The target was a phage protein with the sequence: MKKTYRLDIEGKHPERLLEAGKHDIRKYIKRERGKALPAGADFWDFDSKAGIDETSAQPVPFAELIRAVDALVAAGNTQFYVEVLRKPGKRTPRPATEPTVSAESDFQD

The starting nanobody (VHH), numbered sequentially along its chain, was: QLQLVESGGGLVQAGGSMRLSCAASRNVIIYYYGWHRQAPGKQRELVAKILGGRTDYADSVKGRFTISRDNTKNTVYLQMNSLKVEDTAVYYCAAYVLSSSKLYWGQGTQVTVSS

Predicted complex (target, then binder):
């Protein structure tokens, strides 16, 4: 997914356009996670970027993608760009004696 | 490495005004800015925070201090009006940077309010 979302559409409320864009992103991610995994993959993972446009977009941790969209819009921009590229993911087993705290994400499995 | 550089501190008389600035060294996506202060012998406290279009203030500064930002300069400001001796502290800016998922701190600027 590589998509620019405009918030300056005449007759449309910018907050509703933002909500619709975030919903579109979440729907895309949910759909891609439901696709058949290739051999050797444990789950579908993602690489993400966010910015005003494709040329200014910066890599962001996938867990921060929606926060990045919110930050770009809150800065007064009339559009935002997102890039979400699916990749095979592999879970690493945890050692029994070293508990790990899971990262918070809007897109938890 | 991102750096936050505060400026604008110094000596001011009670009832006076002062503006602090904090500039980020790189153009990054910042989720929020905050101003904190630490008075002698006290814990550091949040003074003001700007997240999107929302601003939050400590009760002790409401109506006197205003946080604002200029995204074209990656800069956050703290306008301080009607200053009191109790506002004397080292003021630190903070920024949460989304690309690193980290909170960054400036080195602080001294504000001294004399009666």
């Amino acid at each position: 997914m590589k998509k620019t979302y405009r918030l300056d559409i005449e007759g449309k409320h910018p907050e509703r356009l933002l909500e619709a864009g975030k919903h579109d992103i979440r729907k895309y991610i949910k759909r891609e996670r439901g696709k058949a995994l290739p051999a050797g993959a444990d789950f579908w993972d993602f690489d993400s970027k966010a910015g005003i446009d494709e040329t200014s977009a910066q890599p962001v941790p996938f867990a921060e993608l929606i926060r990045a969209v919110d930050a770009l819009v809150a800065a007064g921009n009339t559009q935002f760009y997102v890039e979400v590229l699916r990749k095979p993911g592999k879970r690493t087993p945890r050692p029994a004696t070293e508990p790990t705290v899971s990262a918070e994400s809007d897109f938890q499995d | 490495q991102l750096q936050l550089v505060e400026s604008g501190g110094g000596l001011v008389q009670a009832g006076g005004s002062m503006r602090l600035s904090c500039a980020a060294s790189r153009n990054v996506i910042i989720y929020y800015y905050g101003w904190h202060r630490q008075a002698p012998g006290k814990q550091r406290e949040l003074v003001a925070k700007i997240l999107g279009g929302r601003t939050d203030y400590a009760d002790s500064v409401k109506g006197r201090f205003t946080i604002s930002r200029d995204n074209t300069k990656n800069t956050v400001y703290l306008q301080m009006n009607s200053l009191k001796v109790e506002d004397t502290a080292v003021y630190y800016c903070a920024a949460y940077v989304l690309s690193s998922s980290k909170l960054y701190w400036g080195q602080g600027t001294q504000v001294t309010v004399s009666s």

Every structure and every effect on binding described here was predicted by computation, not measured.

Round 1 combined I29L in CDR1 with S101Y in CDR3, and was predicted to be deleterious relative to the starting design, which remained the template (the best design so far). Binder Ile29 had rested against target Ala50 and Leu72, while Ser101 had hydrogen-bonded to target Glu64. The variant had no reliable pose, so altered branching at position 29 and added bulk at 101 were both possible causes.

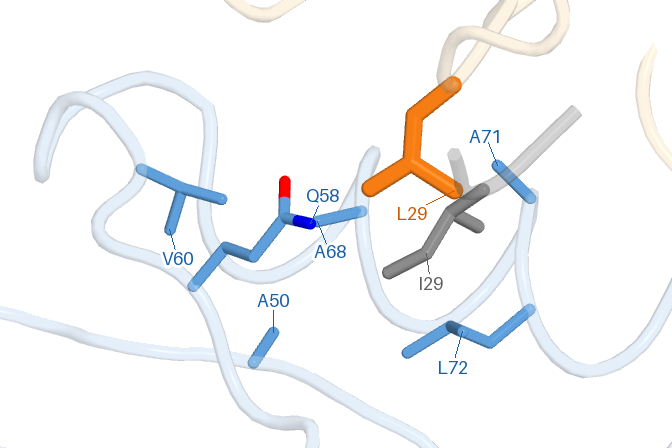
I29L near target Ala50 and Leu72, with the old side chain gray, the new one orange and target residues blue. The close-ups each come from a single predicted structure, whose polar contacts are dashed; the text counts only contacts that most of the models share.

In round 2, G52A in CDR2 and S101K were computed to be unfavorable. Binder Gly52 had only grazed target Ala74. Lysine at 101 might in principle have replaced the serine's hydrogen bond to target Glu64 with a salt bridge, but the complex was too uncertain to show one.

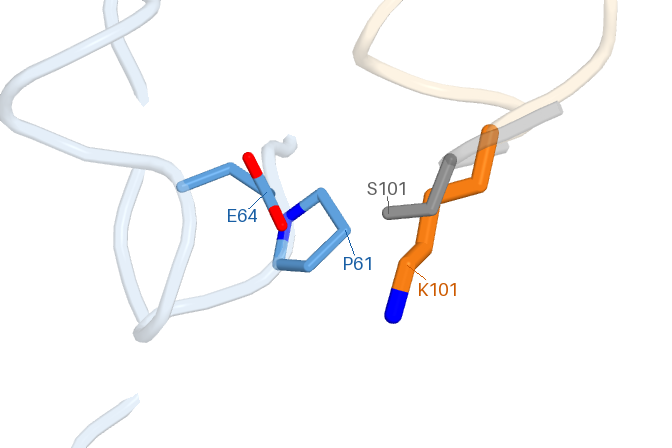
S101K beside target Pro61 and Glu64.

Round 3 paired I29T with S101G, leaving the nanobody less likely to bind, by the model. No dependable pose emerged. Threonine offered less nonpolar surface to target Ala50 and Leu72, and glycine lacked the hydroxyl that had reached target Glu64, so either could have contributed.

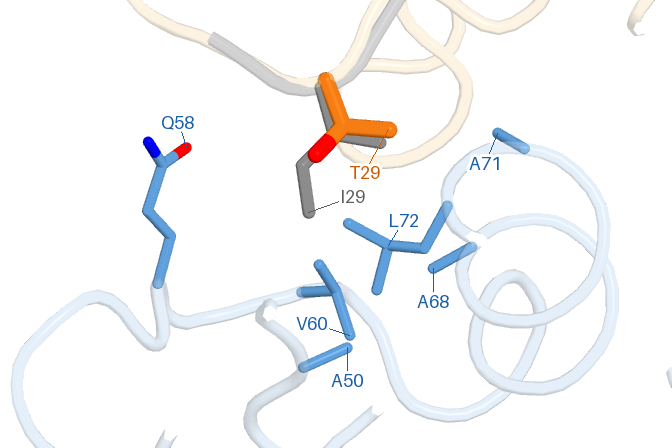
I29T overlaid on the template's pose, near target Ala50 and Leu72.

The round 4 substitutions, Y31Q in CDR1 and G52R, were predicted to be deleterious. Glutamine removed the aromatic ring that had lain against target Arg67, and arginine added a long, charged chain near target Ala74. Lost packing or crowding was plausible, although the variant could not be placed with confidence.

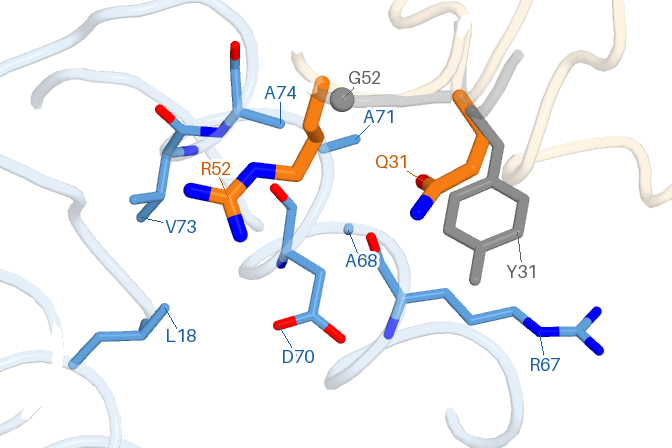
G52R and Y31Q overlaid on the template's pose, near target Arg67, Asp70 and Ala74.

For round 5, Y96K and S101I, both in CDR3, were computed to be unfavorable. Binder Tyr96 and Ser101 had each hydrogen-bonded to target Glu64. Removing both hydroxyls may explain the lack of a settled pose, which lysine's complementary charge did not prevent.

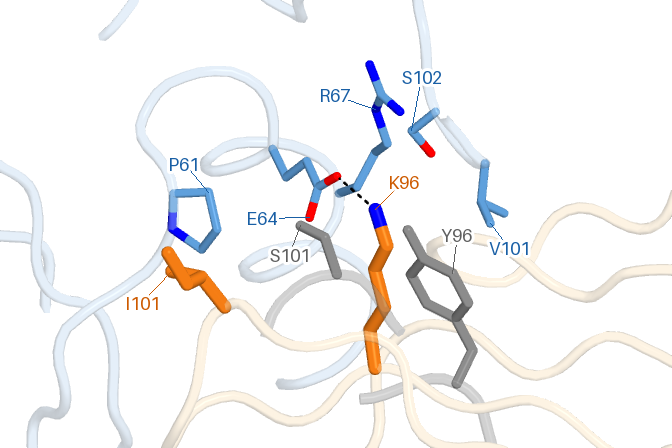
Y96K and S101I with target Pro61, Glu64 and Arg67.

Round 6 introduced L51E alone in CDR2, and it was predicted to be beneficial. Neither leucine nor glutamate touched the target consistently, so the contacts did not explain the gain from exchanging a hydrophobic side chain for an acidic one. Glu51 was carried into the template.

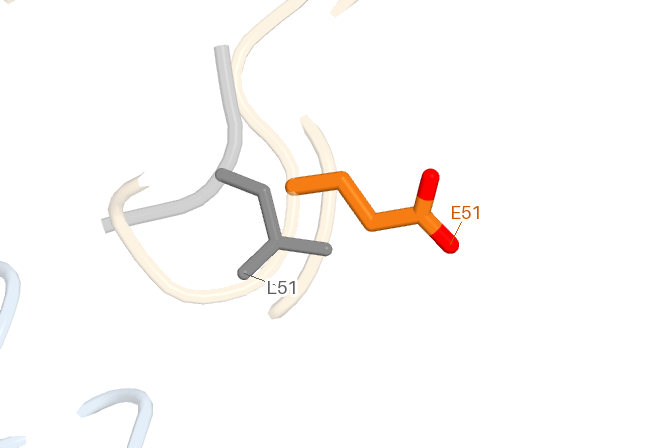
L51E, with no target residue close enough to be drawn.

In round 7, the CDR3 substitution K102R was predicted to be neutral. It conserved the positive charge at a position where neither side chain made lasting contact with the target. The template kept Lys102.

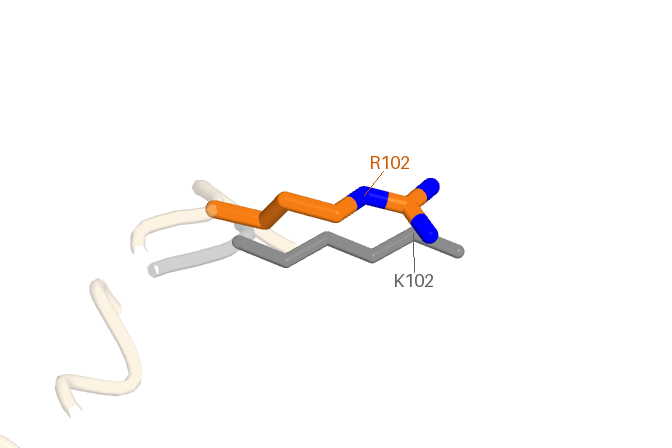
K102R, with no target residue within drawing range.

With L98D in CDR3, the round 8 variant was far less likely to bind, by the model. Binder Leu98 had nestled against target Glu64, Arg67 and Ala68, whereas the aspartate variant had no credible pose. A carboxylate here probably sacrificed nonpolar packing and was repelled by target Glu64.

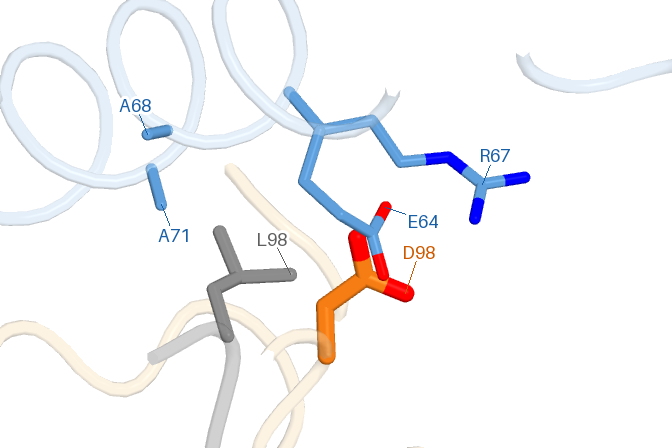
L98D overlaid on the template's pose, near target Glu64, Arg67 and Ala68.

Round 9 brought together Y31P and G52A, which were computed to be favorable and entered the template. Binder Pro31 preserved the contact with target Arg67, and Ala52 leaned on target Asp70, where glycine had merely brushed Ala74. Target Arg67 also gained a salt bridge and packing from binder Glu51, plus packing from Tyr96. Hydrogen bonds were lost from binder Asn71 to the backbone of target Ala75 and from binder Ser101 to target Glu64. Both substitutions restrict backbone motion and may have seated the loops better against the target helix, but their contributions were not separated.

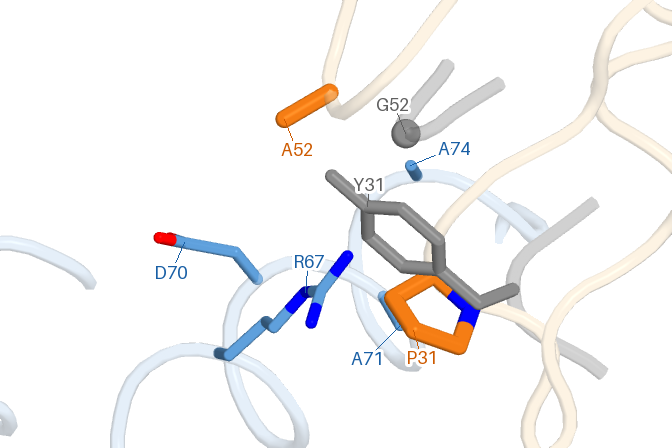
Y31P and G52A with target Arg67, Asp70, Ala71 and Ala74.

Round 10 repeated I29L and S101Y on the new template, where they were predicted to be strongly deleterious. Binder Ile29 had fitted against target Ala50, Ala68 and Leu72, while Ser101 only skimmed target Pro61 and Glu64. No trustworthy pose remained. Leucine may have matched the hydrophobic patch poorly, or tyrosine may have lacked room.

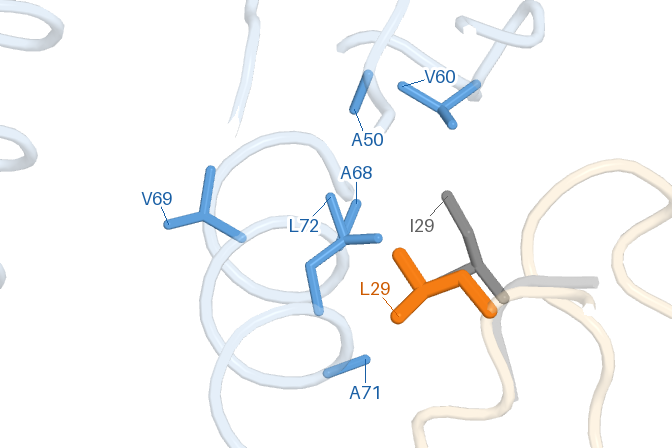
I29L overlaid on the template's pose, near target Ala50, Ala68 and Leu72.

The CDR1 pair N27R and I30V, in round 11, was computed to be highly unfavorable. Binder Asn27 and Ile30 had made only glancing contact with target Gln58 and Ala71, respectively, yet the variant could not be reliably positioned. Such light contacts did not explain so large an effect; a change in loop shape was one possibility.

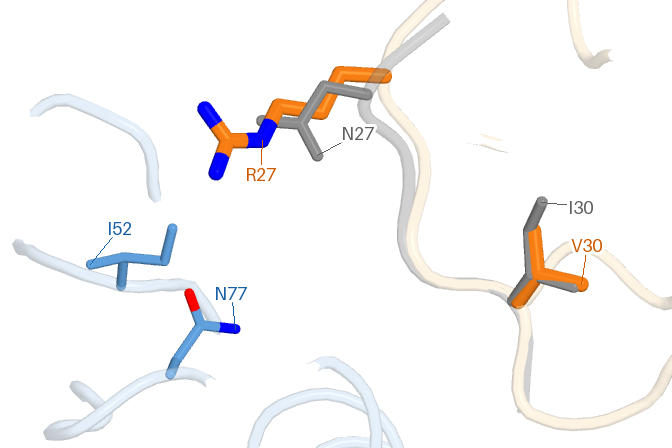
N27R and I30V with target Ile52 and Asn77.

Round 12 placed P31W and Y32V in CDR1 and made binding much less likely, by the model. Binder Pro31 had contacted target Arg67, and Tyr32 had lain against target Phe107. The new arrangement was unresolved, but exchanging compact, rigid proline for tryptophan while removing the neighboring aromatic ring could have distorted the loop.

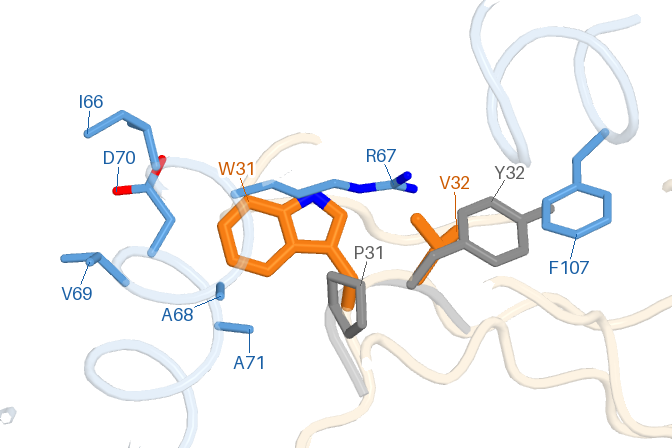
P31W and Y32V overlaid on the template's pose, near target Arg67, Ala71 and Phe107.

In round 13, Y32W with the CDR3 substitution L103I was predicted to be neutral, and neither was retained. Both original residues had touched target Phe107; afterward, binder Trp32 just reached target Arg67 and Ile103 had no persistent partner. Binder Leu98 gained contact with target Val60, while Glu51 lost its packing against target Arg67. The Phe107 contacts therefore appeared dispensable or readily offset.

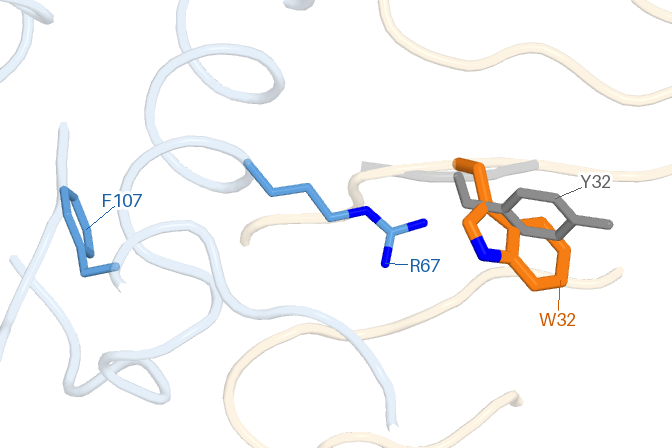
Y32W with target Arg67 and Phe107.

P31A and Y96S followed in round 14 and were computed to be strongly unfavorable. Binder Tyr96 had hydrogen-bonded to target Glu64 and packed against both it and Arg67, which binder Pro31 also touched. The variant's placement was uncertain. Serine was probably too short to stand in for tyrosine despite its hydroxyl, and alanine may have loosened CDR1.

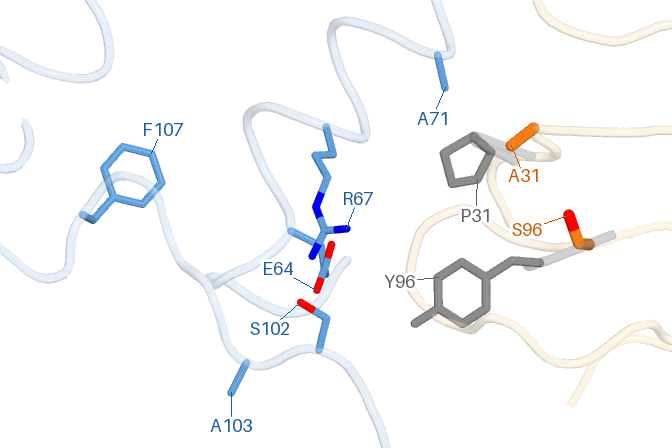
Y96S and P31A with target Glu64, Arg67 and Ala71.

Round 15 replaced two tyrosines through Y32N and Y96M, a change predicted to be severely deleterious. Their rings had met target Phe107 and target Glu64 and Arg67, respectively, and no convincing pose formed without them. Methionine cannot donate a side-chain hydrogen bond to Glu64. With rounds 5 and 14, this suggested that binder Tyr96 mattered, although it was never changed alone.

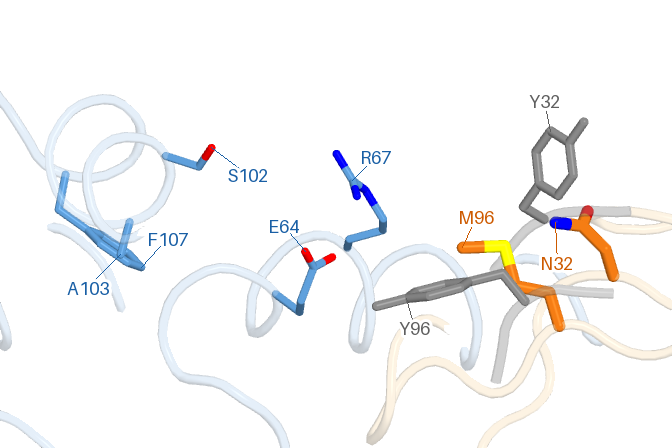
Y96M and Y32N with target Glu64, Arg67 and Phe107.

Carrying I29Y and L98I, the round 16 variant was much less likely to bind, by the model. Binder Ile29 had covered target Ala50, Ala68 and Leu72, and Leu98 had covered target Glu64, Arg67 and Ala68. No pose was well defined. Tyrosine, the more drastic change, may have been too large for its patch.

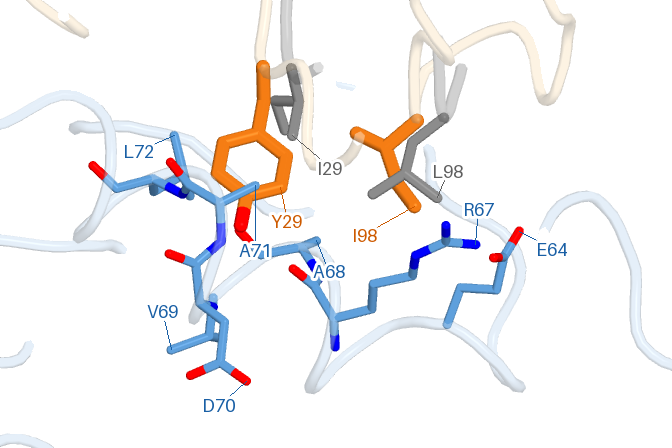
I29Y and L98I overlaid on the template's pose, near target Glu64, Ala68 and Leu72.

Round 17 coupled L98I with S100D in CDR3; the pair was predicted to be beneficial and joined the template. Binder Ile98 kept leucine's contacts with target Glu64, Arg67 and Ala68, position 100 had no stable contact before or after, and binder Glu51 lost packing against target Arg67 while keeping its salt bridge. These contacts did not account for the gain, and neither substitution could be credited alone. The tolerance of Ile98 did point toward I29Y as the likelier problem in round 16.

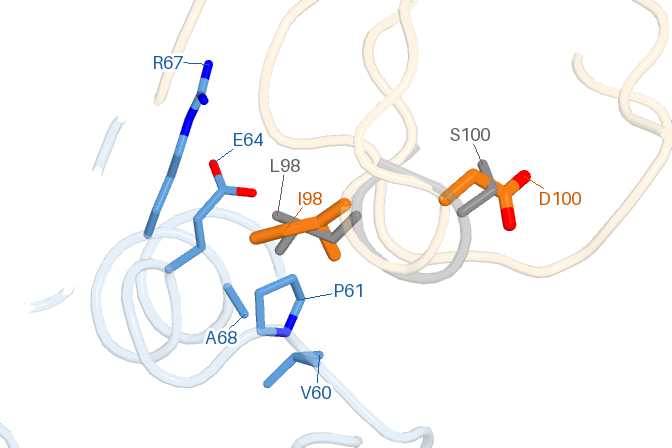
L98I and S100D with target Glu64, Arg67 and Ala68.

In round 18, P31L and the reversion I98L were computed to be unfavorable and were not kept. Binder Leu31 touched target Arg67 but lacked proline's contact with Ala71. Binder Leu98 retained target Glu64 and Ala68 while trading Arg67 for Val60 and Pro61. Although binder Ala52 gained packing against target Asp70, Asn27 lost its backbone hydrogen bond to target Gln58, and Tyr96 lost both its hydrogen bond and its packing with target Glu64. The interface seemed to have shifted at the expense of these polar anchors.

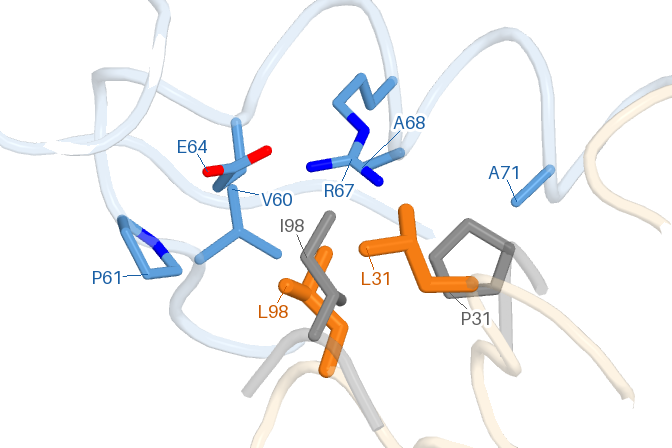
I98L and P31L with target Val60, Pro61, Glu64, Arg67, Ala68 and Ala71.

The best design overall came from round 17 and carried Y31P, L51E, G52A, L98I and S100D: QLQLVESGGGLVQAGGSMRLSCAASRNVIIPYYGWHRQAPGKQRELVAKIEAGRTDYADSVKGRFTISRDNTKNTVYLQMNSLKVEDTAVYYCAAYVISDSKLYWGQGTQVTVSS

By the model, it was far more likely to bind than the starting nanobody, and its interface was predicted with moderate confidence.

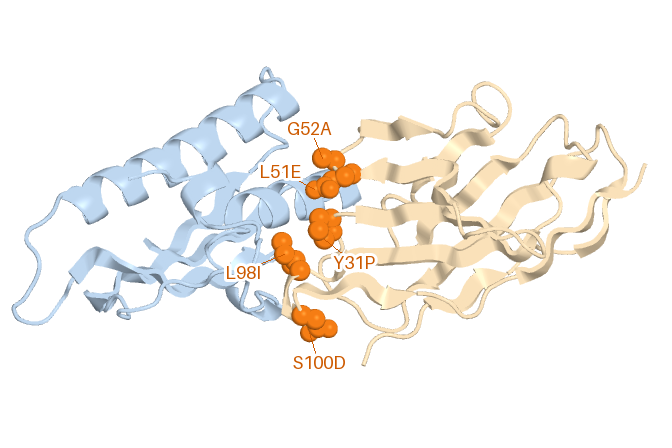
The whole final complex, with the target pale blue, the binder pale orange and side chains that differ from the start as orange spheres.

Taken together, the predictions favored a binder that covered the target helix around Arg67 and Ala68 with compact nonpolar side chains, flanked by polar anchors. Binder Ile29 fitted target Ala50, Ala68 and Leu72, Pro31 met target Arg67 and Ala71, and Ile98 lay against target Glu64, Arg67 and Ala68. Position 96 appeared to need tyrosine's ring and hydroxyl to engage target Glu64, and an acidic residue at 51 complemented target Arg67. At the edges, binder Asn27 made a backbone hydrogen bond to target Gln58, while framework Arg69 and Asn71 rested on target Ala75 and Gly76. Binder Ala52 and Asp100 arrived in favorable pairs, with their individual roles unresolved.

The predictions most directly disfavored aspartate at binder position 98. On the weaker evidence of paired substitutions, they also argued against replacing Ile29, Tyr96 or Ser101, exchanging Pro31 once it was in place, or altering Asn27 and Ile30 together. Conservative changes at binder positions 32, 102 and 103 were tolerated but brought no predicted gain.